Q: The target is L-rhamnose mutarotase from Enterobacterales, with this sequence: MIRKAFVMQVNPDAHEEYQRRHNPIWPELEAVLKSHGAHNYAIYLDKARNLLFAMVEIESEERWNAVASTDVCQRWWKYMTDVMPAKEGANKSPNAKKRLCK

The starting minibinder is: QRYHLVPVAGDIFGEPLSRAERRRAMRDLRRALAEDIEDELLSPADRREIIAFIDEALAGNRDLPPANQ

A model of the two together, with the target as the first chain:
Amino acid sequence: MIRKAFVMQVNPDAHEEYQRRHNPIWPELEAVLKSHGAHNYAIYLDKARNLLFAMVEIESEERWNAVASTDVCQRWWKYMTDVMPAKEGANKSPNAKKRLCK
Amino acid sequence: QRYHLVPVAGDIFGEPLSRAERRRAMRDLRRALAEDIEDELLSPADRREIIAFIDEALAGNRDLPPANQ
Repeated sequence: MIRKAFVMQVNPDAHEEYQRRHNPIWPELEAVLKSHGAHNYAIYLDKARNLLFAMVEIESEERWNAVASTDVCQRWWKYMTDVMPAKEGANKSPNAKKRLCK
Repeated sequence: QRYHLVPVAGDIFGEPLSRAERRRAMRDLRRALAEDIEDELLSPADRREIIAFIDEALAGNRDLPPANQ
């Protein structure tokens, strides 16, 4: 199992909404993540710094990277844009903002 | 002393994480913060403070905030 950890940002006024959207996430998104080999996905919030710390175990990099191409993930990404900053990170880390942990 | 990290969801997709799984996730985060996540989101001082929080939680001197399980 491969273990990944990464950092994201949440808008300062959107903490509760971010949490609400993950309690639960869309059933379709959960199914896509599981079917692509993701396990034990955890997200923690640092409210003082508006930071999100995500940790996940994955079966393969290839299957994990393929999640970003799914219609469900693309719809989730668009859905989350109003609670997360527009992205400077997309050009700094080519795969960072295509992860589902948004 | 207040914890700085709060779980976003008690039921992460699939099954709730066990205590051992949460501790393993914290060790993975600590490693990434120490070695790997070069990101403008964290100042060096903030990075050290979060690592110190994780170290105290892993040592059993503090607990992470209660999860929704």

A: All structures here are computed, and each change in binding reflects how a prediction rates the variant's interface, not a measurement.

Q: What does F13T do, in a loop of the binder?

A: It leaves predicted binding about the same. F13 lies against target E30, L33, K34, A38 and Y41. The smaller threonine gives up E30 and K34 but hydrogen-bonds to the backbone of target N40 and Y41, which may offset the lost packing. The starting design remains the baseline.

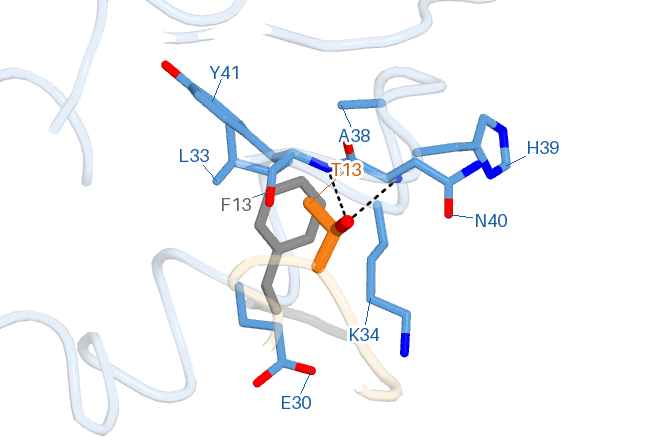
F13T beside target E30, L33, K34, A38 and Y41, with the old side chain gray, the new one orange and target residues blue. In every panel, a dashed line is a polar contact in that particular model; only those that persist from model to model count as bonds in the text.

Q: And L41I, in another binder loop?

A: This candidate ranks level with the baseline and is not kept. Isoleucine holds on to target V7, M8 and Q9 but loses target L51, as does the binder's neighboring L42. Either branched hydrophobic shape seems to serve here.

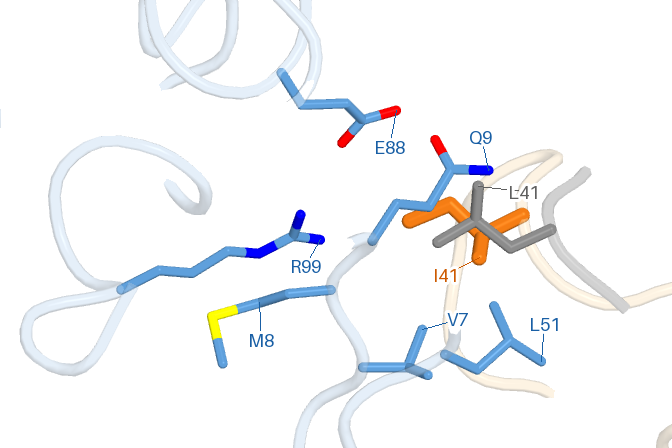
L41I with target V7, M8, Q9 and L51.

Q: What about H4N, near the binder's N-terminus?

A: The ranking hardly moves, so histidine stays. It only grazes target L45, D46 and K47, and asparagine grazes L45 and D46. Neither side chain appears to contribute much.

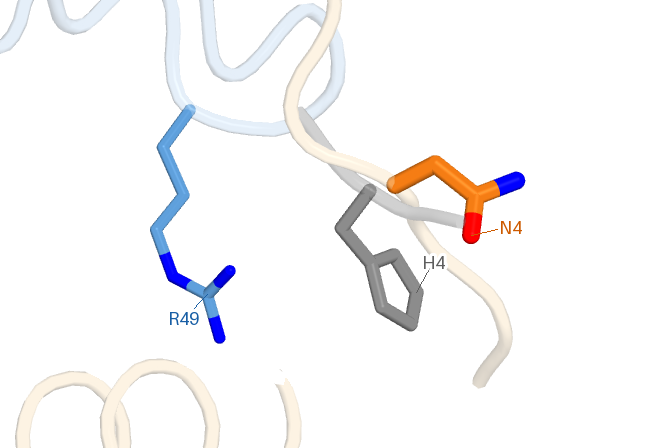
H4N with target R49.

Q: How does D11N fare, in the loop after the binder's strand?

A: It is predicted to improve binding, and becomes the baseline. Aspartate has no stable contact with the target, whereas asparagine hydrogen-bonds to the backbone of target Y41. The amide is similar in size but uncharged and able to donate a hydrogen bond, which plausibly suits an exposed stretch of backbone. Binder V6 also gains packing on target L45, and binder I12 on target I25, though both appear with F13T too, without benefit.

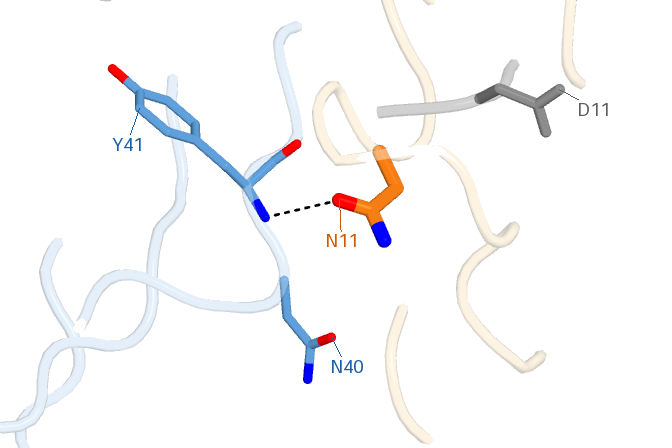
D11N with target N40 and Y41, the old binder superimposed on the new pose.

Q: What happens with Y3F, in the binder's N-terminal loop?

A: It ranks much higher and is carried forward together with D11N. Tyrosine rests against target D46 and R49. Phenylalanine keeps those contacts and also reaches target F53, while the backbones of binder Q1 and H4 gain hydrogen bonds to target R49 and D46, respectively. Dropping the hydroxyl probably lets the ring settle against a nonpolar neighbor and seats the whole terminus more closely.

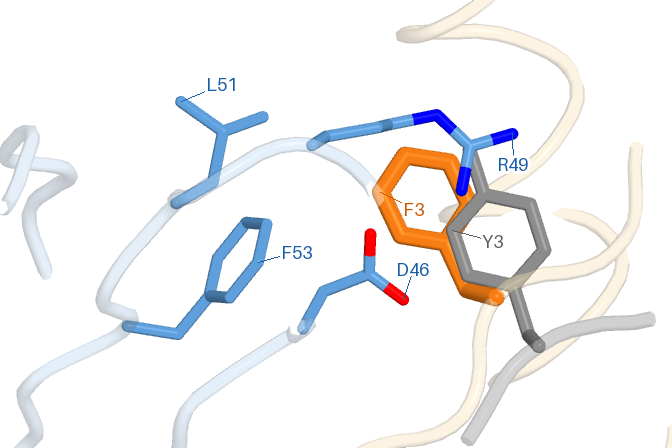
Y3F with target D46, R49, L51 and F53.

Q: Back at binder position 13, what does F13R do?

A: Predicted binding is essentially unchanged, and the baseline stands. The ring's packing on target E30, L33, K34, A38, H39 and Y41 gives way to a hydrogen bond from arginine to target N40. Binder I12 shifts too, losing its backbone bond with target Y41 and touching K34. As with threonine, a polar contact may compensate for the ring.

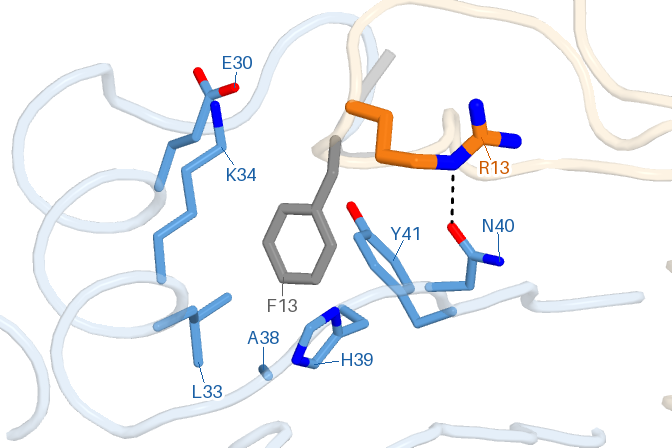
F13R with target E30, L33, K34, A38, H39, N40 and Y41.

Q: And L33D, in the binder's first helix?

A: It ranks far lower, and the prediction cannot place the binder on the target with confidence. Leucine only brushes target V7, so lost contact hardly explains this. Aspartate is charged and a poor helix former, so it may disrupt the binder's own structure, but that is conjecture.

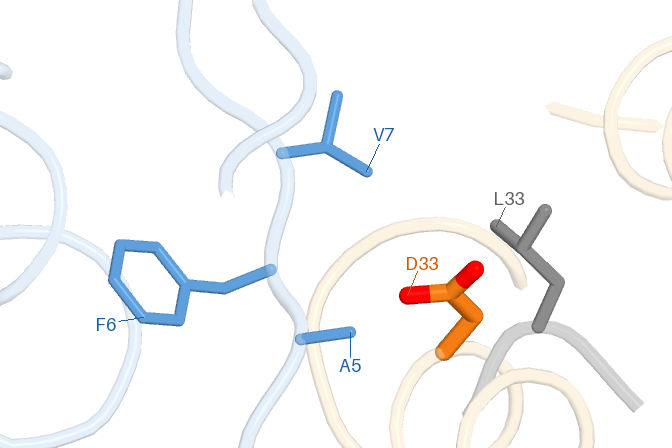
L33D with target A5, F6 and V7, the variant superimposed on the earlier design's pose.

Q: What about L42T, in the loop before the binder's second helix?

A: There is no real change in rank, and leucine is retained. It packs against target L51, while threonine just skims target V7, L51 and F53. Close packing at this spot seems dispensable.

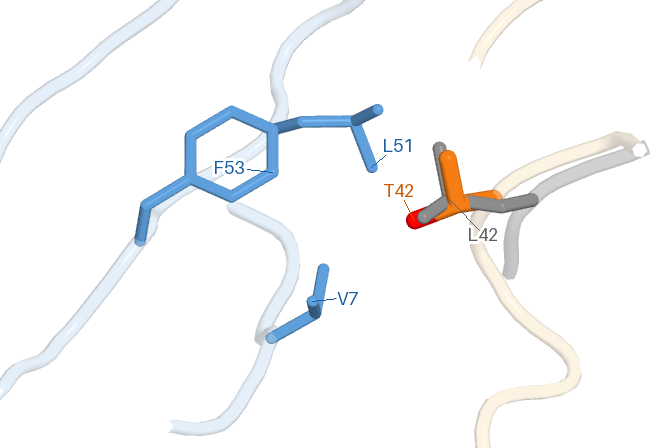
L42T with target V7, L51 and F53.

Q: How does A25F do, in the first helix?

A: It is predicted to impair binding. Alanine sits against target M55, and phenylalanine adds target Y44, F53 and A54. Around it, however, binder R24 loses its salt bridge to target E57, M26 loses target Y44, and L29 loses target M55. The ring probably nudges the helix out of place, and new contacts with target N40 do not make up for that.

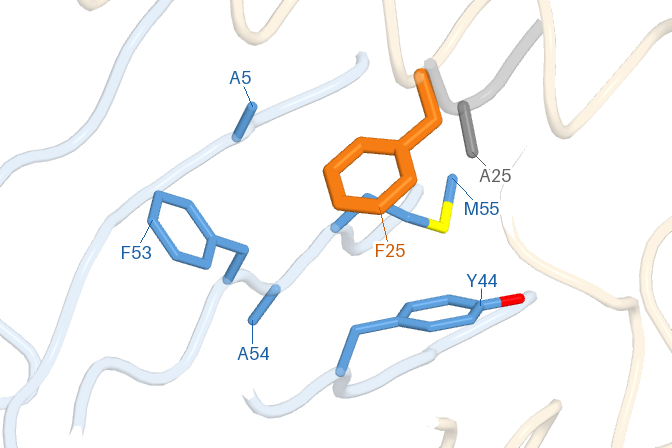
A25F with target Y44, F53, A54 and M55.

Q: What does L42F do?

A: This candidate falls well below the baseline. Phenylalanine extends leucine's contact with target L51 to V7 and F53, but binder L41 loses target M8, and the H4 backbone loses its bond to target D46. Since threonine is tolerated, the likely problem is bulk that displaces neighboring contacts.

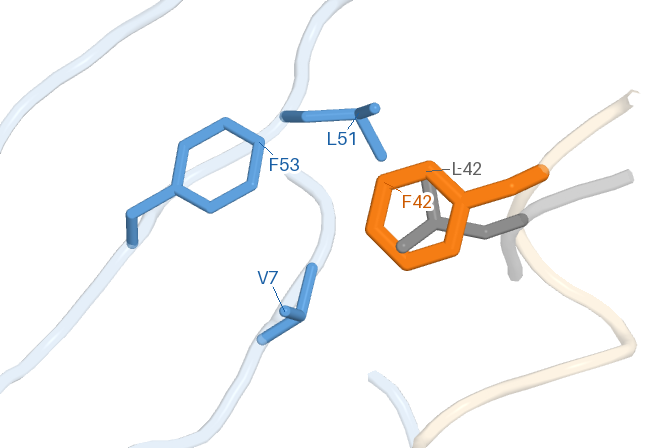
L42F with target V7, L51 and F53.

Q: And the charge reversal R31E, in the first helix?

A: It makes little difference to predicted binding and is set aside. Arginine is only in glancing contact with target R3, and glutamate forms no lasting contact. Opposite charges might attract, but this position seems too peripheral to benefit.

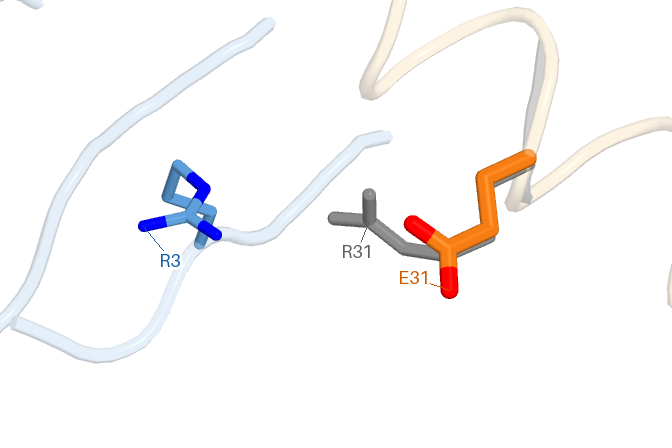
R31E with target R3.

Q: What about L29W, in the same helix?

A: It ranks about even, so the baseline is unchanged. Leucine packs against target A5, F53 and M55. Tryptophan keeps these, adds target Y44 and A54, and hydrogen-bonds to the A54 backbone. Meanwhile binder F3 loses target R49, the H4 backbone loses target D46, and V8 loses target H22. Gains and losses appear to cancel.

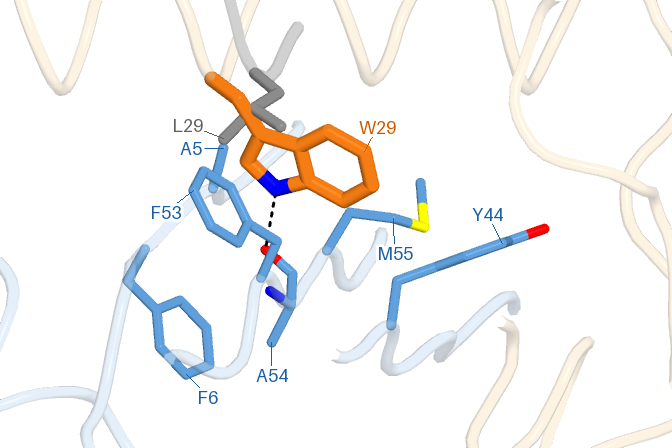
L29W with target A5, Y44, F53, A54 and M55.

Q: How does L17M fare, in the loop leading into that helix?

A: The mutation is predicted to impair binding sharply. Both leucine and methionine pack against target N40, and binder E21 even gains a hydrogen bond to that residue. The contacts do not explain the drop.

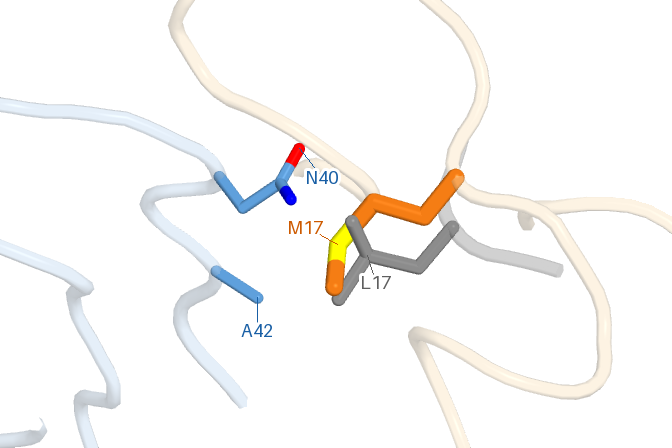
L17M with target N40 and A42.

Q: And L29F?

A: It ranks much lower. Phenylalanine retains target A5, F53 and M55 and adds A54, but binder H4, R24 and M26 lose their links to target D46, E57 and Y44, respectively. Size alone cannot be the reason, because the larger tryptophan is tolerated. Perhaps both rings shift the binder, and only tryptophan compensates, with its backbone hydrogen bond and wider packing.

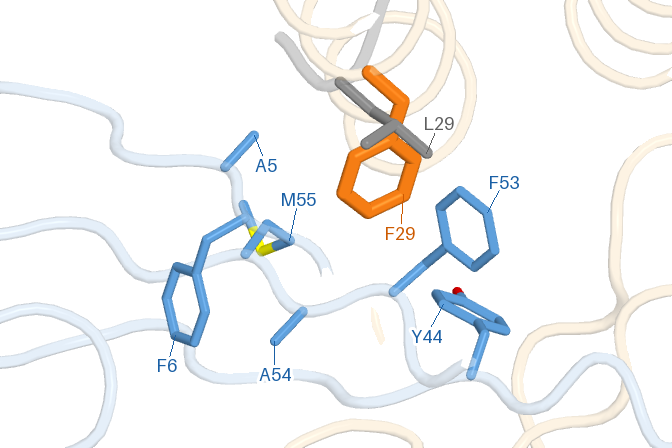
L29F with target A5, F53, A54 and M55.

Q: What does L17E do?

A: A large loss of binding is predicted. Glutamate trades leucine's packing on target N40 for a hydrogen bond to target Y44. Binder N11 loses its bond to the target Y41 backbone, L5 loses target Y44, and D28 ends up near the like-charged target E57. With methionine also faring badly, leucine's particular shape may matter, possibly for holding the loop in place.

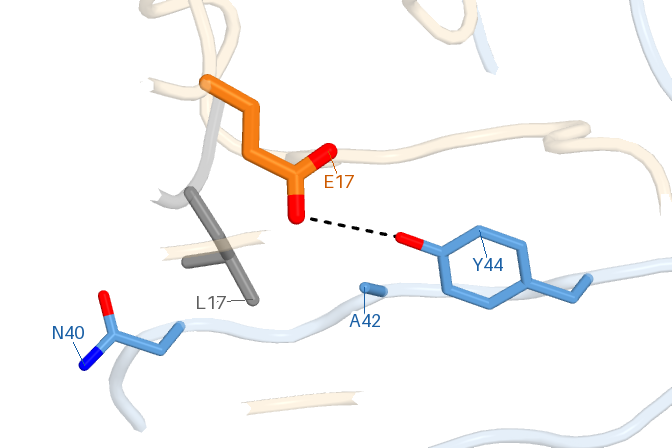
L17E with target N40, A42 and Y44.

Q: What happens with A25P?

A: It lands far below the baseline. Proline touches target Y44 in place of alanine's partner M55. The distant N-terminus rearranges too: binder Q1 and H4 lose their backbone bonds to target R49 and D46, and F3 leaves target F53, though H4 gains a bond to K47. Proline lacks the backbone NH that a helix relies on, so distortion is likely. Together with A25F, this suggests a need for a small, helix-friendly residue.

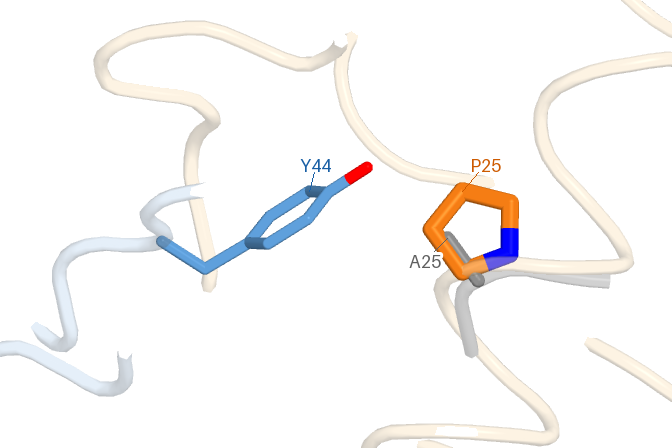
A25P with target Y44, the old binder superimposed on the new pose.

Q: And F13E?

A: This is predicted to impair binding severely. Where phenylalanine covers a broad patch, glutamate makes only faint contact with target E30 and H39. Binder F3 also loses target F53, and I12 loses target I25. Unlike threonine and arginine, glutamate supplies no replacement hydrogen bond, and its charge may be repelled by target E30.

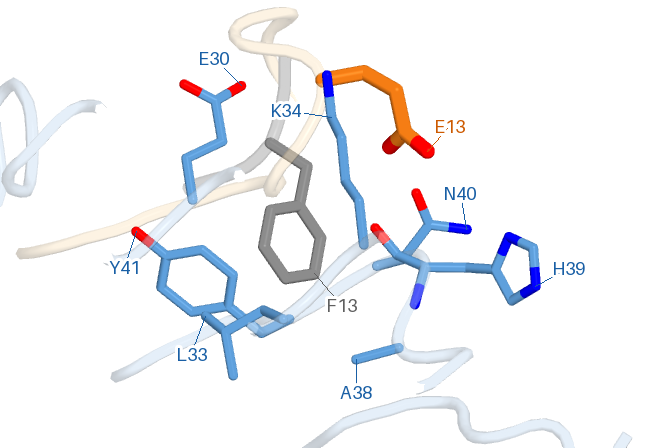
F13E with target E30, L33, K34, A38, H39 and Y41.

Q: What about E21S, early in the first helix?

A: Its rank is much the same, and it is not adopted. Glutamate scarcely reaches target N40 and serine has no steady partner, so there is apparently little to lose.

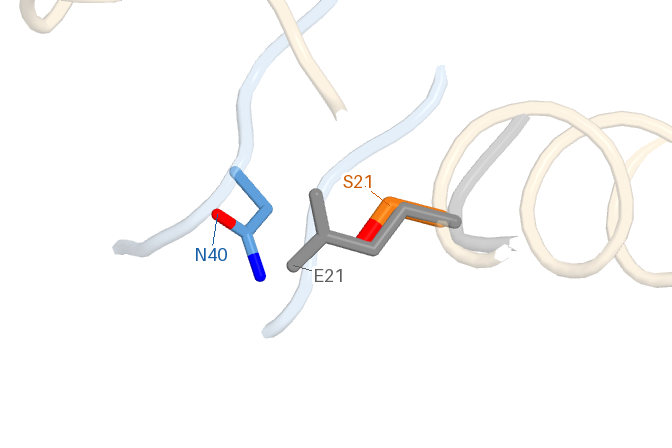
E21S with target N40.

Q: How does L5E fare, just before the binder's strand?

A: It ranks far lower. Leucine nestles against target Y44, D46 and F53, while glutamate holds none of them. Binder Q1 and H4 lose their backbone bonds, and F3 loses target R49. A carboxylate probably suits neither the aromatic rings nor the acidic D46, and the terminus loosens with it.

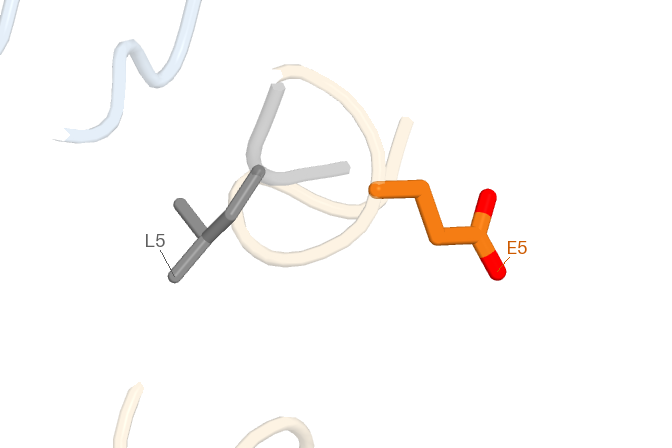
L5E, with the old binder superimposed on the new pose and no target residue near enough to be drawn.

Q: Which design is best overall?

A: Y3F/D11N, which ranks far above the start and has a confidently predicted interface. Its sequence is: QRFHLVPVAGNIFGEPLSRAERRRAMRDLRRALAEDIEDELLSPADRREIIAFIDEALAGNRDLPPANQ

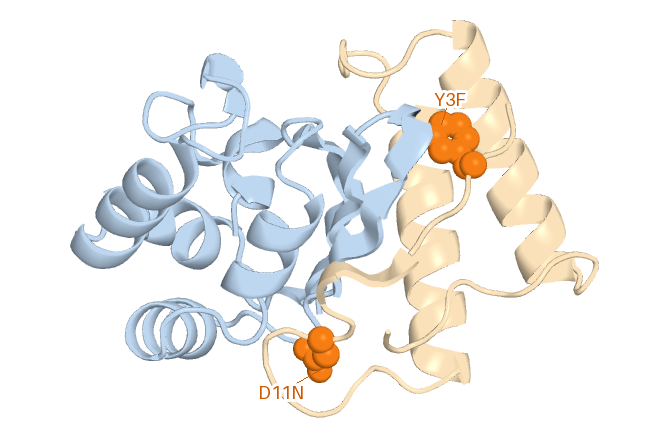
The whole final complex, with the target pale blue, the binder pale orange and the Y3F/D11N side chains as orange spheres.

Q: What does this target want from a binder?

A: The predictions favor a binder strand, V6 to A9, paired through backbone hydrogen bonds with target I43 and L45 and secured at both ends. Before the strand, they favor phenylalanine at binder position 3 and leucine at 5, against target D46 and F53. After it, they favor asparagine at 11, bonding to the target Y41 backbone. Position 13 can either pack broadly or hydrogen-bond near target N40, and leucine is preferred at 17.

Along the first helix, the modelled interface does best with alanine at 25 and leucine, or equally tryptophan, at 29, facing the target's surface around F53 and M55. Binder R24 and D28 form salt bridges with target E57 and R3. Leucine or isoleucine suits position 41, and the substitutions tried at 4, 21 and 31 matter little.

The predictions disfavor acidic side chains at binder positions 5, 13, 17 and 33, methionine at 17, proline at 25, and phenylalanine at 25, 29 or 42. Those rings each touch more of the target yet rank lower, so an added contact has to be weighed against what it displaces.